Side-chain replacements in an antibody Fv designed against a Cro/C1-type HTH protein

The target is a Cro/C1-type HTH DNA-binding domain protein.

Target sequence: MYHVDVNKLNGKIAERNTTKEALADAIGINRSTFYRRLKTSTLTIRDIHGICKELSLTANEAVEIFLAA

Starting Fv, with heavy (HC) and light (LC) chains each numbered sequentially: VH: EVQLQQSGAELVKPGASVKISCKASGYTFTSHDMNWVKQSRGKSLEWIGYIYPKRDSTNYNQRFKGKATLTVDKSSSTAYIQLNSLTSEDSAVYYCARQKDDEVDALDYWGQGTSVTVSS VL: DIVMTQTTSSLSASLGDRVTISCRASQDIGDDLNWYQQKPDGTVKLLLYYATNLQSGVPSRFSGSGSGTDYSLTISNLEPEDIATYYCQQSDLNPWTFGGGTKLEIK

The predicted pose of the binder on its target:
């Protein structure tokens, strides 16, 4: 089953000099909603698209983060 | 025992500002987002936004940006909402409500509500 | 904004009845749905979160069901203290939005 590689995601957030809270706001959800979806691997496709746009992820980076085995 | 005690009812003139307090007790104030909710007569509940006291960070419903300002005083475990440029549309009951935790987006404890009446 | 619709604004039932309150979202909210009880004096309590999870201290006669866009709150064995208005609320997308409320009366 696929899961989110939270360590790689955290690395990209730090690299872009931002925070999970700022990212949650940018994609239109509350901080707690974002944390819960990360923990339970229930990020929506809408969430993932927003994250990829906000962090300027390449396709390869998105696969490594959101489709981790 | 978690308690949220709000300041008393306000009667204010159009164009004025009001500041409502919400004093928290029975939990670690900085560990929970504090939300504010408006209830107008003839309307449902409207979410205004939240403040995270640990970082003073806020998130607002776009409808209330410029109308509402959320702040906290960590030393007194008190959250505040300031409402500016009041009109009759701002007449409502305002609730503070604690978020259950960092991963649950539900409001598990509510204050008693503060009635704001804007009169000419 | 996600619109939450409670089509029944007022509901009358007898003590001991089983009552179901419906809530519909304008789009799939992925079970990000909460239920609140507002007593006549204005007191608000959380009943259920994430559609089906019972909040601590809430009687087990309250239960939630549904998925996607259609959700329900069920009160089995209605008691006098259940006189209140019940609101659903979605937390899937900002701004968080509430249903219009269903006022429960005991006849």
């Amino acid at each position: 089953m696929y899961h989110v590689d939270v360590n790689k995601l955290n690395g990209k957030i730090a690299e872009r000099n931002t925070t999970k809270e700022a990212l949650a706001d940018a994609i239109g959800i509350n901080r707690s909603t974002f944390y819960r979806r990360l923990k339970t691997s229930t990020l929506t496709i809408r969430d993932i698209h927003g994250i990829c746009k906000e962090l300027s992820l390449t396709a390869n980076e998105a696969v490594e983060i959101f489709l981790a085995a | 025992e978690v308690q949220l005690q709000q300041s008393g009812a306000e009667l204010v003139k159009p164009g004025a500002s009001v500041k409502i307090s919400c004093k928290a007790s029975g939990y670690t104030f900085t560990s929970h987002d504090m939300n504010w909710v408006k209830q107008s007569r003839g309307k449902s509940l409207e979410w205004i936004g939240y403040i995270y006291p640990k970082r003073d960070s806020t998130n607002y419903n776009q409808r209330f940006k410029g109308k509402a300002t959320l702040t906290v005083d960590k030393s007194s475990s008190t959250a505040y909402i300031q409402l500016n440029s009041l009109t009759s549309e701002d007449s409502a009951v305002y609730y503070c409500a604690r978020q259950k935790d960092d991963e649950v987006d539900a409001l598990d404890y509510w204050g008693q509500g503060t009635s704001v009446t804007v009169s000419s | 904004d996600i619109v939450m619709t409670q089509t029944t604004s007022s509901l009358s039932a007898s003590l001991g009845d089983r009552v179901t309150i419906s809530c519909r979202a304008s789009q799939d909210i992925g079970d990000d749905l909460n239920w609140y009880q507002q007593k006549p004096d204005g007191t608000v309590k959380l009943l259920l979160y994430y559609a089906t999870n019972l909040q601590s201290g809430v009687p087990s006669r309250f239960s939630g069901s549904g998925s996607g866009t259609d959700y329900s709150l069920t009160i089995s064995n209605l008691e006098p203290e259940d006189i209140a208005t019940y609101y659903c609320q979605q937390s899937d997308l900002n701004p968080w939005t509430f249903g219009g409320g269903t006022k429960l009366e005991i006849k």

All structures described here, and all gains, losses and unchanged outcomes, are computed rather than measured.

The first variant combines HC R55K in CDR-H2 with HC V104Y in CDR-H3. The arginine forms a salt bridge with target E21, while the valine only grazes target S32. The pair ranks better than the starting design and becomes the current lead. Lysine keeps the bridge, tyrosine lies against target R36, and nearby hydrogen bonds form, although HC E103 loses its packing. Added aromatic contact may explain the gain, but neither replacement is tested alone.

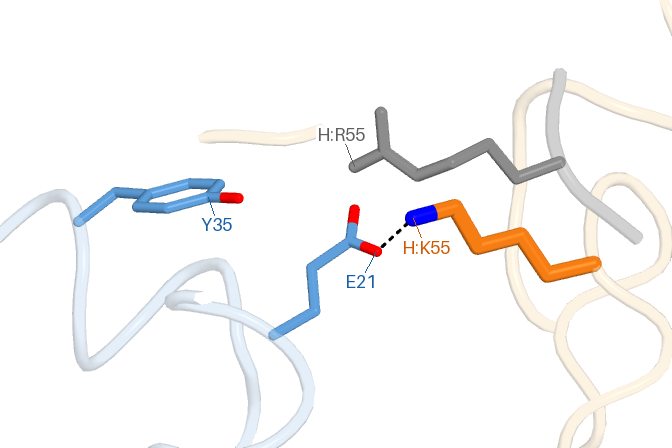
HC R55K near target E21 and Y35, with the old side chain gray, the new one orange and target residues blue. Throughout, dashed lines are the polar contacts of just the one model drawn; only those that persist from model to model count as bonds in the text.

LC D32Q replaces a CDR-L1 aspartate that forms salt bridges with target R36 and R37. The prediction is essentially unchanged, and the current lead stays. Glutamine hydrogen-bonds to both arginines and to target T33, which may compensate for the lost charge pairing.

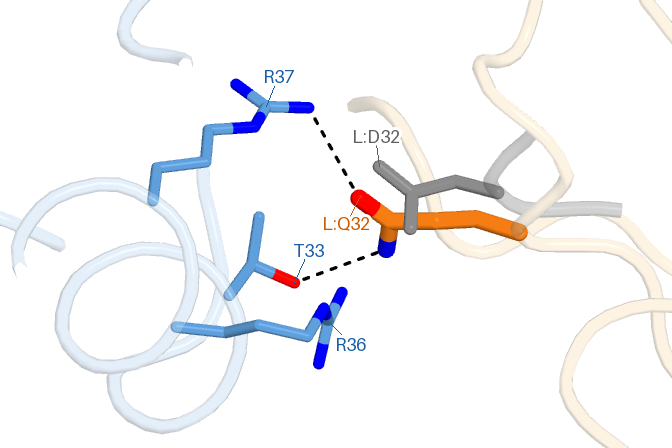
LC D32Q with target T33, R36 and R37.

In CDR-H2, HC Y50H replaces a tyrosine that rests against target N30 and hydrogen-bonds to it. This variant ranks about level with the current lead and is not kept. The smaller histidine scarcely reaches N30, suggesting that the tyrosine's contacts contribute little.

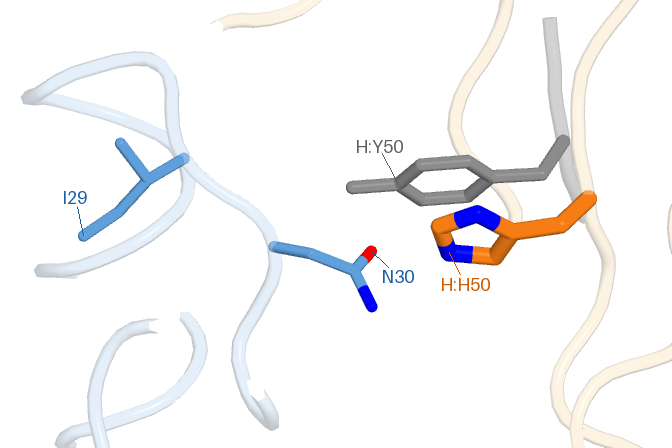
HC Y50H beside target I29 and N30.

HC D33I changes a CDR-H1 aspartate that makes a hydrogen bond to target N30 and a salt bridge with target R31. The variant is predicted to bind far worse and is discarded. No reliable arrangement of the complex emerges, so new contacts cannot be assigned. Plausibly, the nonpolar isoleucine deprives R31 of an important charged partner.

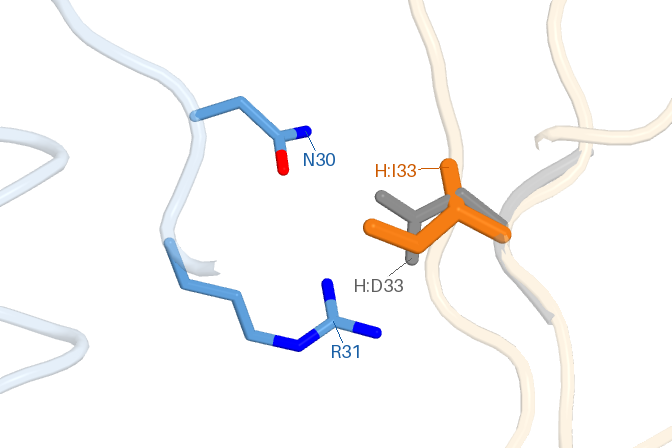
HC D33I laid onto the earlier design's pose, with target N30 and R31.

HC Y52G and HC N59R are introduced together in CDR-H2, where the tyrosine lies against target R31 and the asparagine makes marginal contact with target D25. The pair comes out far behind in the prediction and is dropped. The Fv cannot be placed with confidence. Glycine would remove the ring supporting R31 and could loosen the loop, but its effect cannot be separated from that of the new arginine.

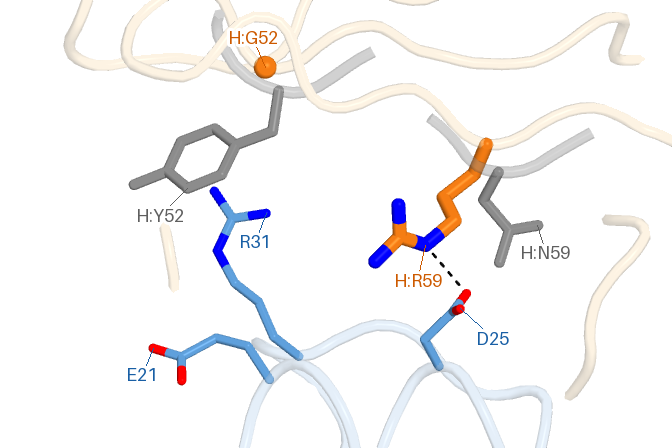
HC N59R and HC Y52G with target E21, D25 and R31.

HC D105P replaces a CDR-H3 aspartate that contacts target N30 and hydrogen-bonds to target T33. The modelled interaction gets much stronger, making this variant the current lead. Proline fits against target N30 and S32. Nearby, HC D102 trades its salt bridge with target R31 for a backbone hydrogen bond to S32, and HC E103 gains packing against target R36 and a salt bridge with K39. Because proline restricts the backbone, it may hold the loop in a shape suited to this target helix.

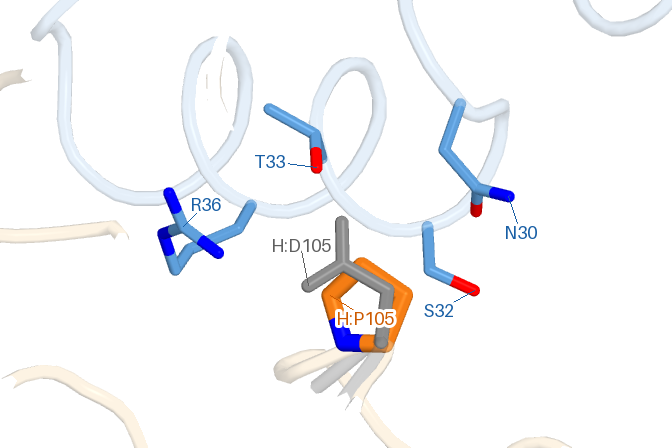
HC D105P with target N30, S32, T33 and R36.

At the same position, HC P105Y exchanges the proline lying against target N30 and S32 for tyrosine. The replacement is expected to hurt, so proline stays. Tyrosine retains the packing with N30 but not S32. Contacts gained elsewhere, including a hydrogen bond from HC Q99 to S32, apparently do not make up for proline's fit or rigidity.

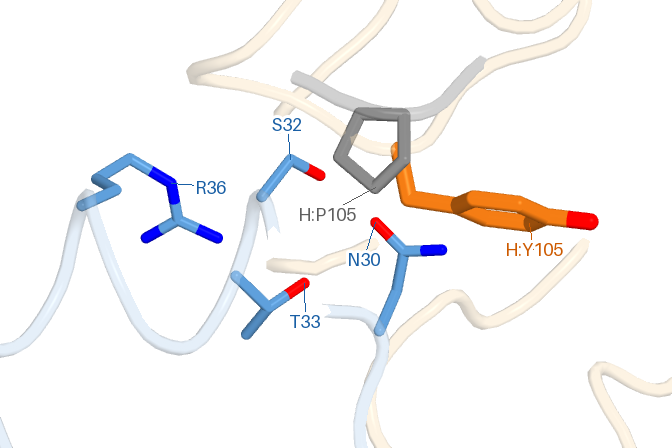
HC P105Y with target N30, S32, T33 and R36.

The next variant pairs HC D33N with HC Y50K. In the current lead, the aspartate forms a salt bridge with target R31, and the tyrosine now only brushes target N30 and R31. The variant ranks far worse and is set aside. The Fv adopts a different pose, in which the lysine forms a salt bridge with target E21 and the asparagine just reaches that residue. Removing a negative charge and adding a positive one near R31 may disfavor the earlier pose, though the share of each is unknown.

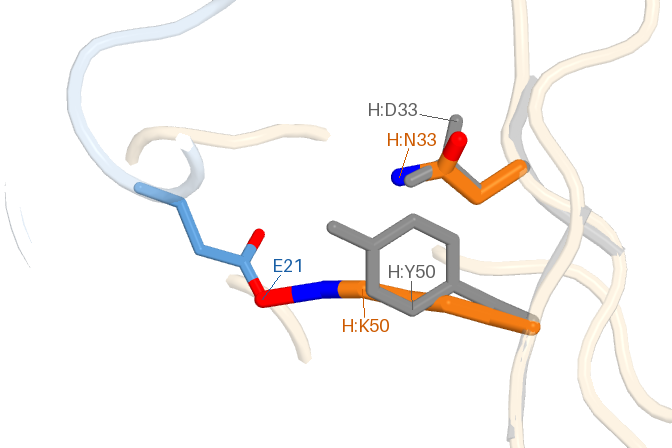
HC Y50K and HC D33N near target E21, with the old binder laid onto the new pose.

LC G30A adds a methyl group to a CDR-L1 position that has no consistent target contact. The variant is predicted to bind better and becomes the current lead. Alanine makes only faint contact with target R37 and T44, which hardly explains the gain. It may instead steady the loop, since it allows fewer backbone conformations than glycine.

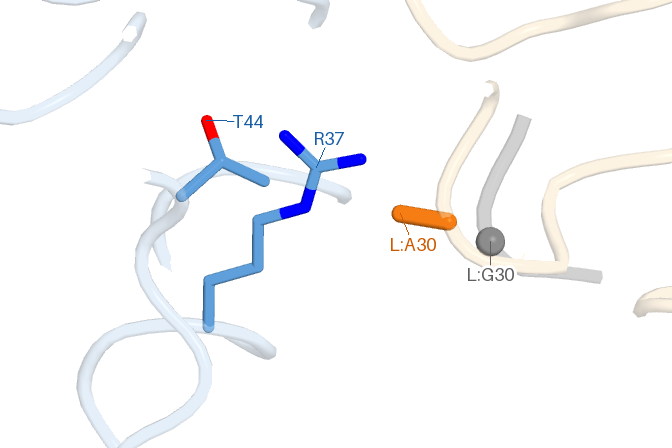
LC G30A near target R37 and T44.

In CDR-L3, LC N94S shortens a residue that sits against target G28 and shares a backbone-to-backbone hydrogen bond with it. The predicted effect is neutral, and asparagine is retained. Serine preserves both contacts, as might be expected of an interaction that relies mostly on the main chain.

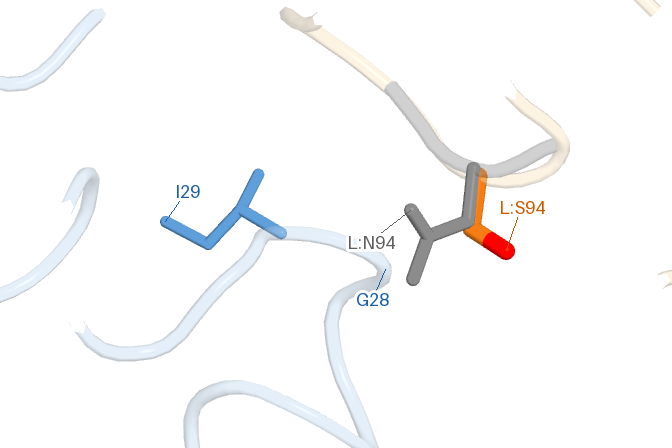
LC N94S beside target G28 and I29.

LC L93V alters the neighboring leucine, which packs against target G28 and R46. The modelled interaction gets weaker, and the current lead stands. Valine keeps the packing with R46 but not G28, and LC D92 loses its backbone hydrogen bond to R46. The shorter side chain probably spans this site less well.

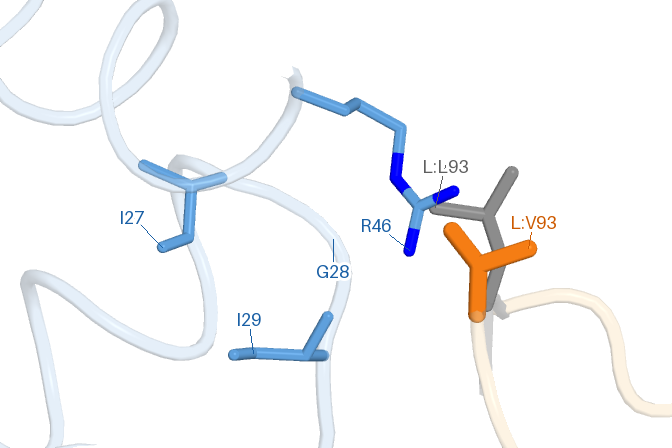
LC L93V with target I27, G28, I29 and R46.

HC Y52I and LC L93A together replace the tyrosine lying on target R31 and the leucine contacting target G28 and R46. This variant comes out behind in the prediction and is not carried forward. Isoleucine still packs against R31, whereas alanine only skims target G28, I29 and R46. Lost leucine packing would agree with the valine result, although the HC replacement may also contribute.

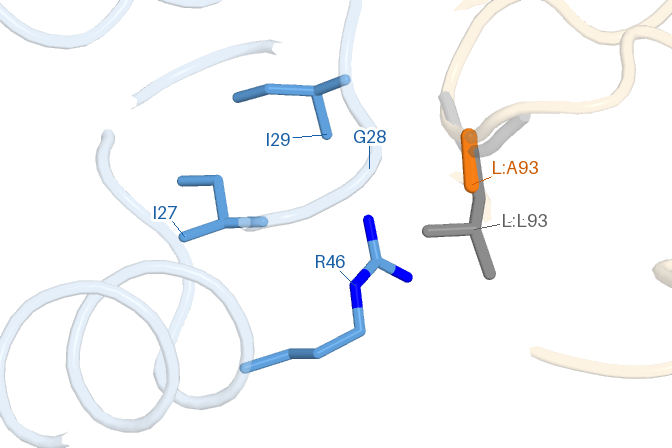
LC L93A with target I27, G28, I29 and R46.

HC N59R is next combined with LC Y50R in CDR-L2. The asparagine lightly contacts target D25, and the tyrosine rests against target R36. The combination ranks worse, and neither replacement is kept. HC R59 packs against D25 and forms a salt bridge with it. LC R50 still contacts R36 but puts a positive charge beside it, and HC E103 loses its packing there. Repulsion may outweigh the new bridge, but the two effects are not isolated.

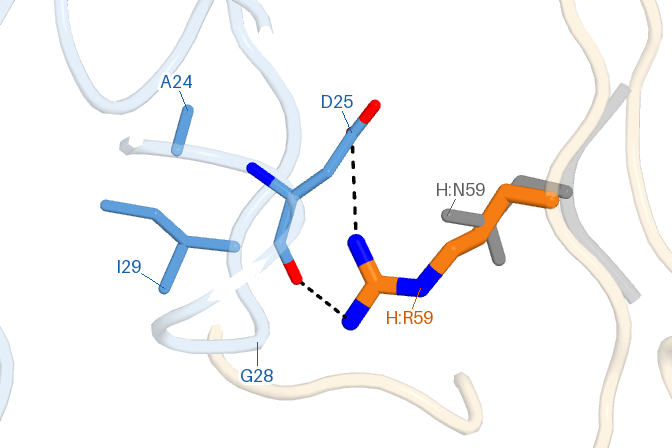
HC N59R with target A24, D25, G28 and I29.

LC W96R replaces the CDR-L3 tryptophan that lies against target N30. The variant is predicted to bind worse, so tryptophan remains. Arginine hardly contacts N30, and although HC D33 and HC Y50 gain hydrogen bonds to that residue, these seem a poor substitute for the broad indole surface.

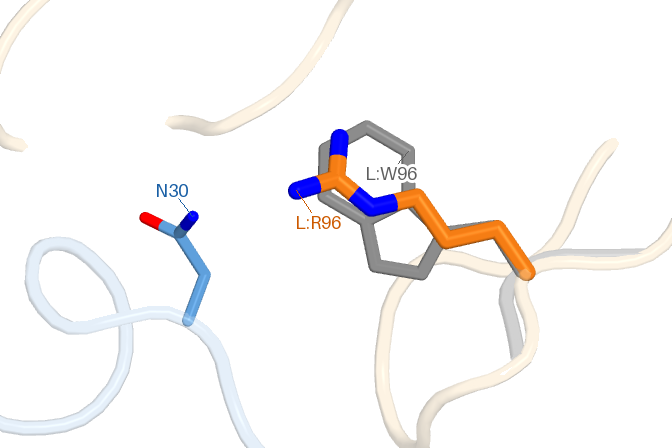
LC W96R beside target N30.

HC P105L puts leucine in place of the proline that meets target N30 and S32. The modelled interaction gets much weaker, and the variant is dropped. Leucine packs only against N30, and HC Q99 loses its hydrogen bond to that residue while HC Y50 gains one. Aspartate, tyrosine and leucine all trail proline, which points to its compact ring and backbone constraint more than to hydrophobicity alone.

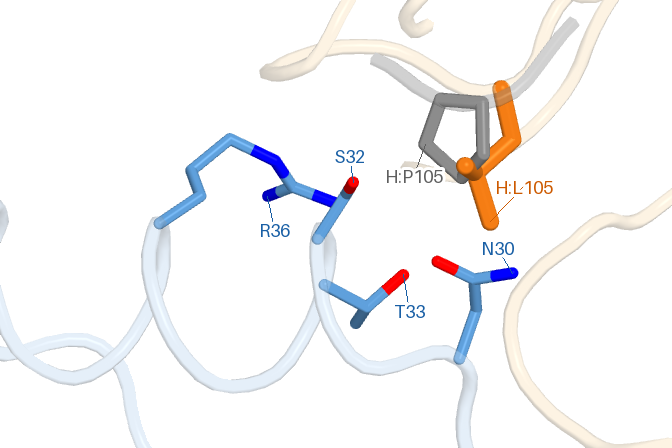
HC P105L with target N30, S32, T33 and R36.

Another variant combines HC E103Y with LC N94Y. The glutamate has a salt bridge with target K39, plus packing and a backbone hydrogen bond with target R36; the asparagine holds target G28. The pair comes out about even in the prediction and is not adopted. HC Y103 keeps the backbone bond and packs along target Y35, R36 and K39. LC Y94 keeps the G28 contacts, adds packing with target I29 and N30, and hydrogen-bonds to N30. These additions may offset the loss of the salt bridge and of the bond from HC Q99 to N30.

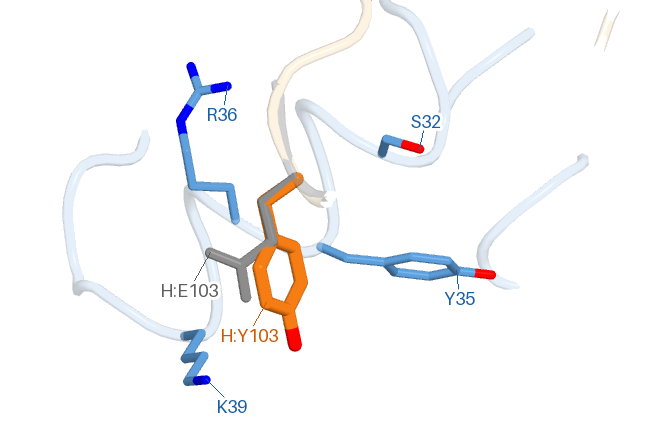
HC E103Y with target S32, Y35, R36 and K39.

HC Y52F removes the hydroxyl from the ring resting on target R31. This is expected neither to help nor to hurt, and the current lead is unchanged. Phenylalanine also packs against R31, suggesting that the hydroxyl is dispensable.

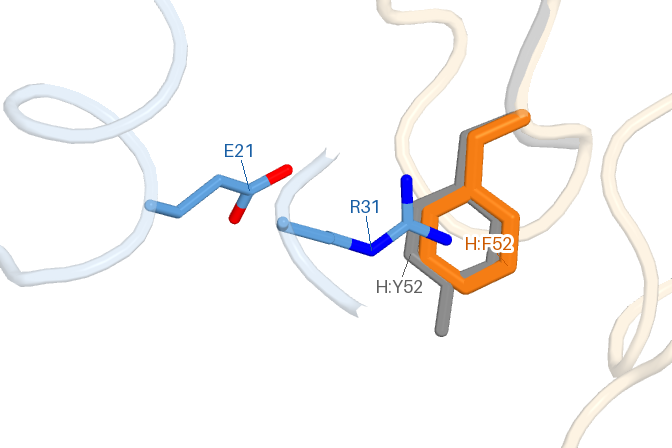
HC Y52F near target E21 and R31.

LC D92R reverses the charge of a CDR-L3 aspartate that forms salt bridges with target R37 and R46 and a backbone hydrogen bond to R46. The variant ranks far worse and is not kept. The new arginine makes a backbone hydrogen bond to R37 but brings a like charge close to it. Both bridges disappear, as does the packing of LC Y50 on target R36 and LC L93 on target G28. Turning attraction into repulsion is the likely cause.

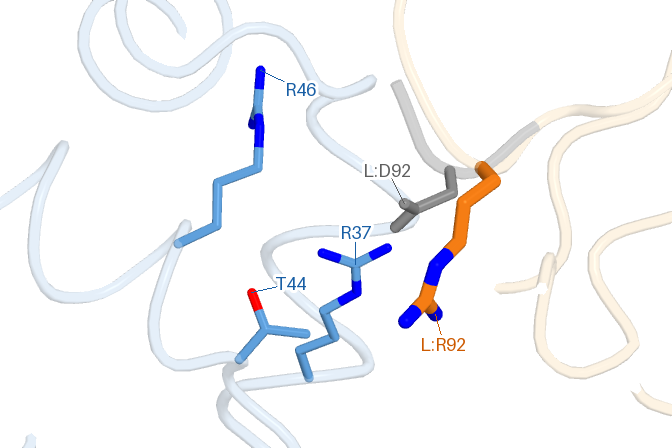
LC D92R with target R37, T44 and R46.

The best design overall carries HC R55K, HC V104Y, HC D105P and LC G30A. It is predicted to bind far better than the starting Fv, and its interface is modelled with confidence.

Final sequence: VH: EVQLQQSGAELVKPGASVKISCKASGYTFTSHDMNWVKQSRGKSLEWIGYIYPKKDSTNYNQRFKGKATLTVDKSSSTAYIQLNSLTSEDSAVYYCARQKDDEYPALDYWGQGTSVTVSS VL: DIVMTQTTSSLSASLGDRVTISCRASQDIADDLNWYQQKPDGTVKLLLYYATNLQSGVPSRFSGSGSGTDYSLTISNLEPEDIATYYCQQSDLNPWTFGGGTKLEIK

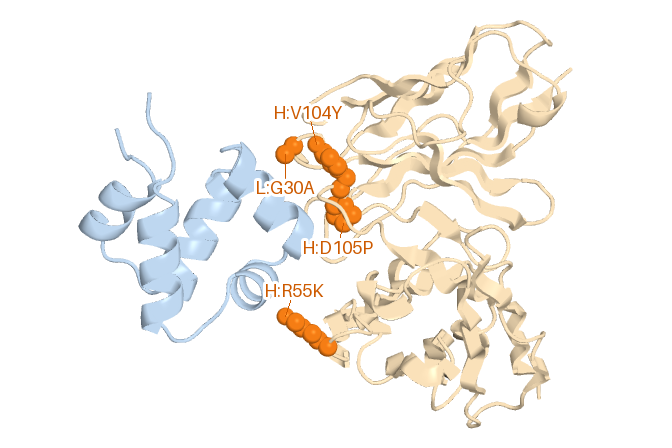
The whole final complex, with the target pale blue, the binder pale orange and side chains that differ from the start shown as orange spheres.

The predictions favor a binder that meets the target's arginines with acidic or hydrogen-bonding groups. The clearest cases are aspartate at HC 33, facing target R31, and at LC 92, facing target R37 and R46. LC 32 accepts either aspartate or glutamine opposite target R36 and R37. In the best design, HC K55 also pairs with target E21 and HC E103 with target K39, while LC Y50 and HC Y104 lay their rings against R36.

For shape, the predictions favor proline at HC 105 against target N30 and S32, tryptophan at LC 96 against N30, leucine at LC 93 across target G28 and R46, and alanine over glycine at LC 30. Either tyrosine or phenylalanine serves at HC 52 against target R31. HC 50 tolerates histidine, and LC 94, which bonds through its backbone, appears permissive. The changes to avoid are added positive charge beside the target's arginines, loss of the acid at HC 33 or LC 92, a shorter side chain at LC 93, and replacement of the proline at HC 105.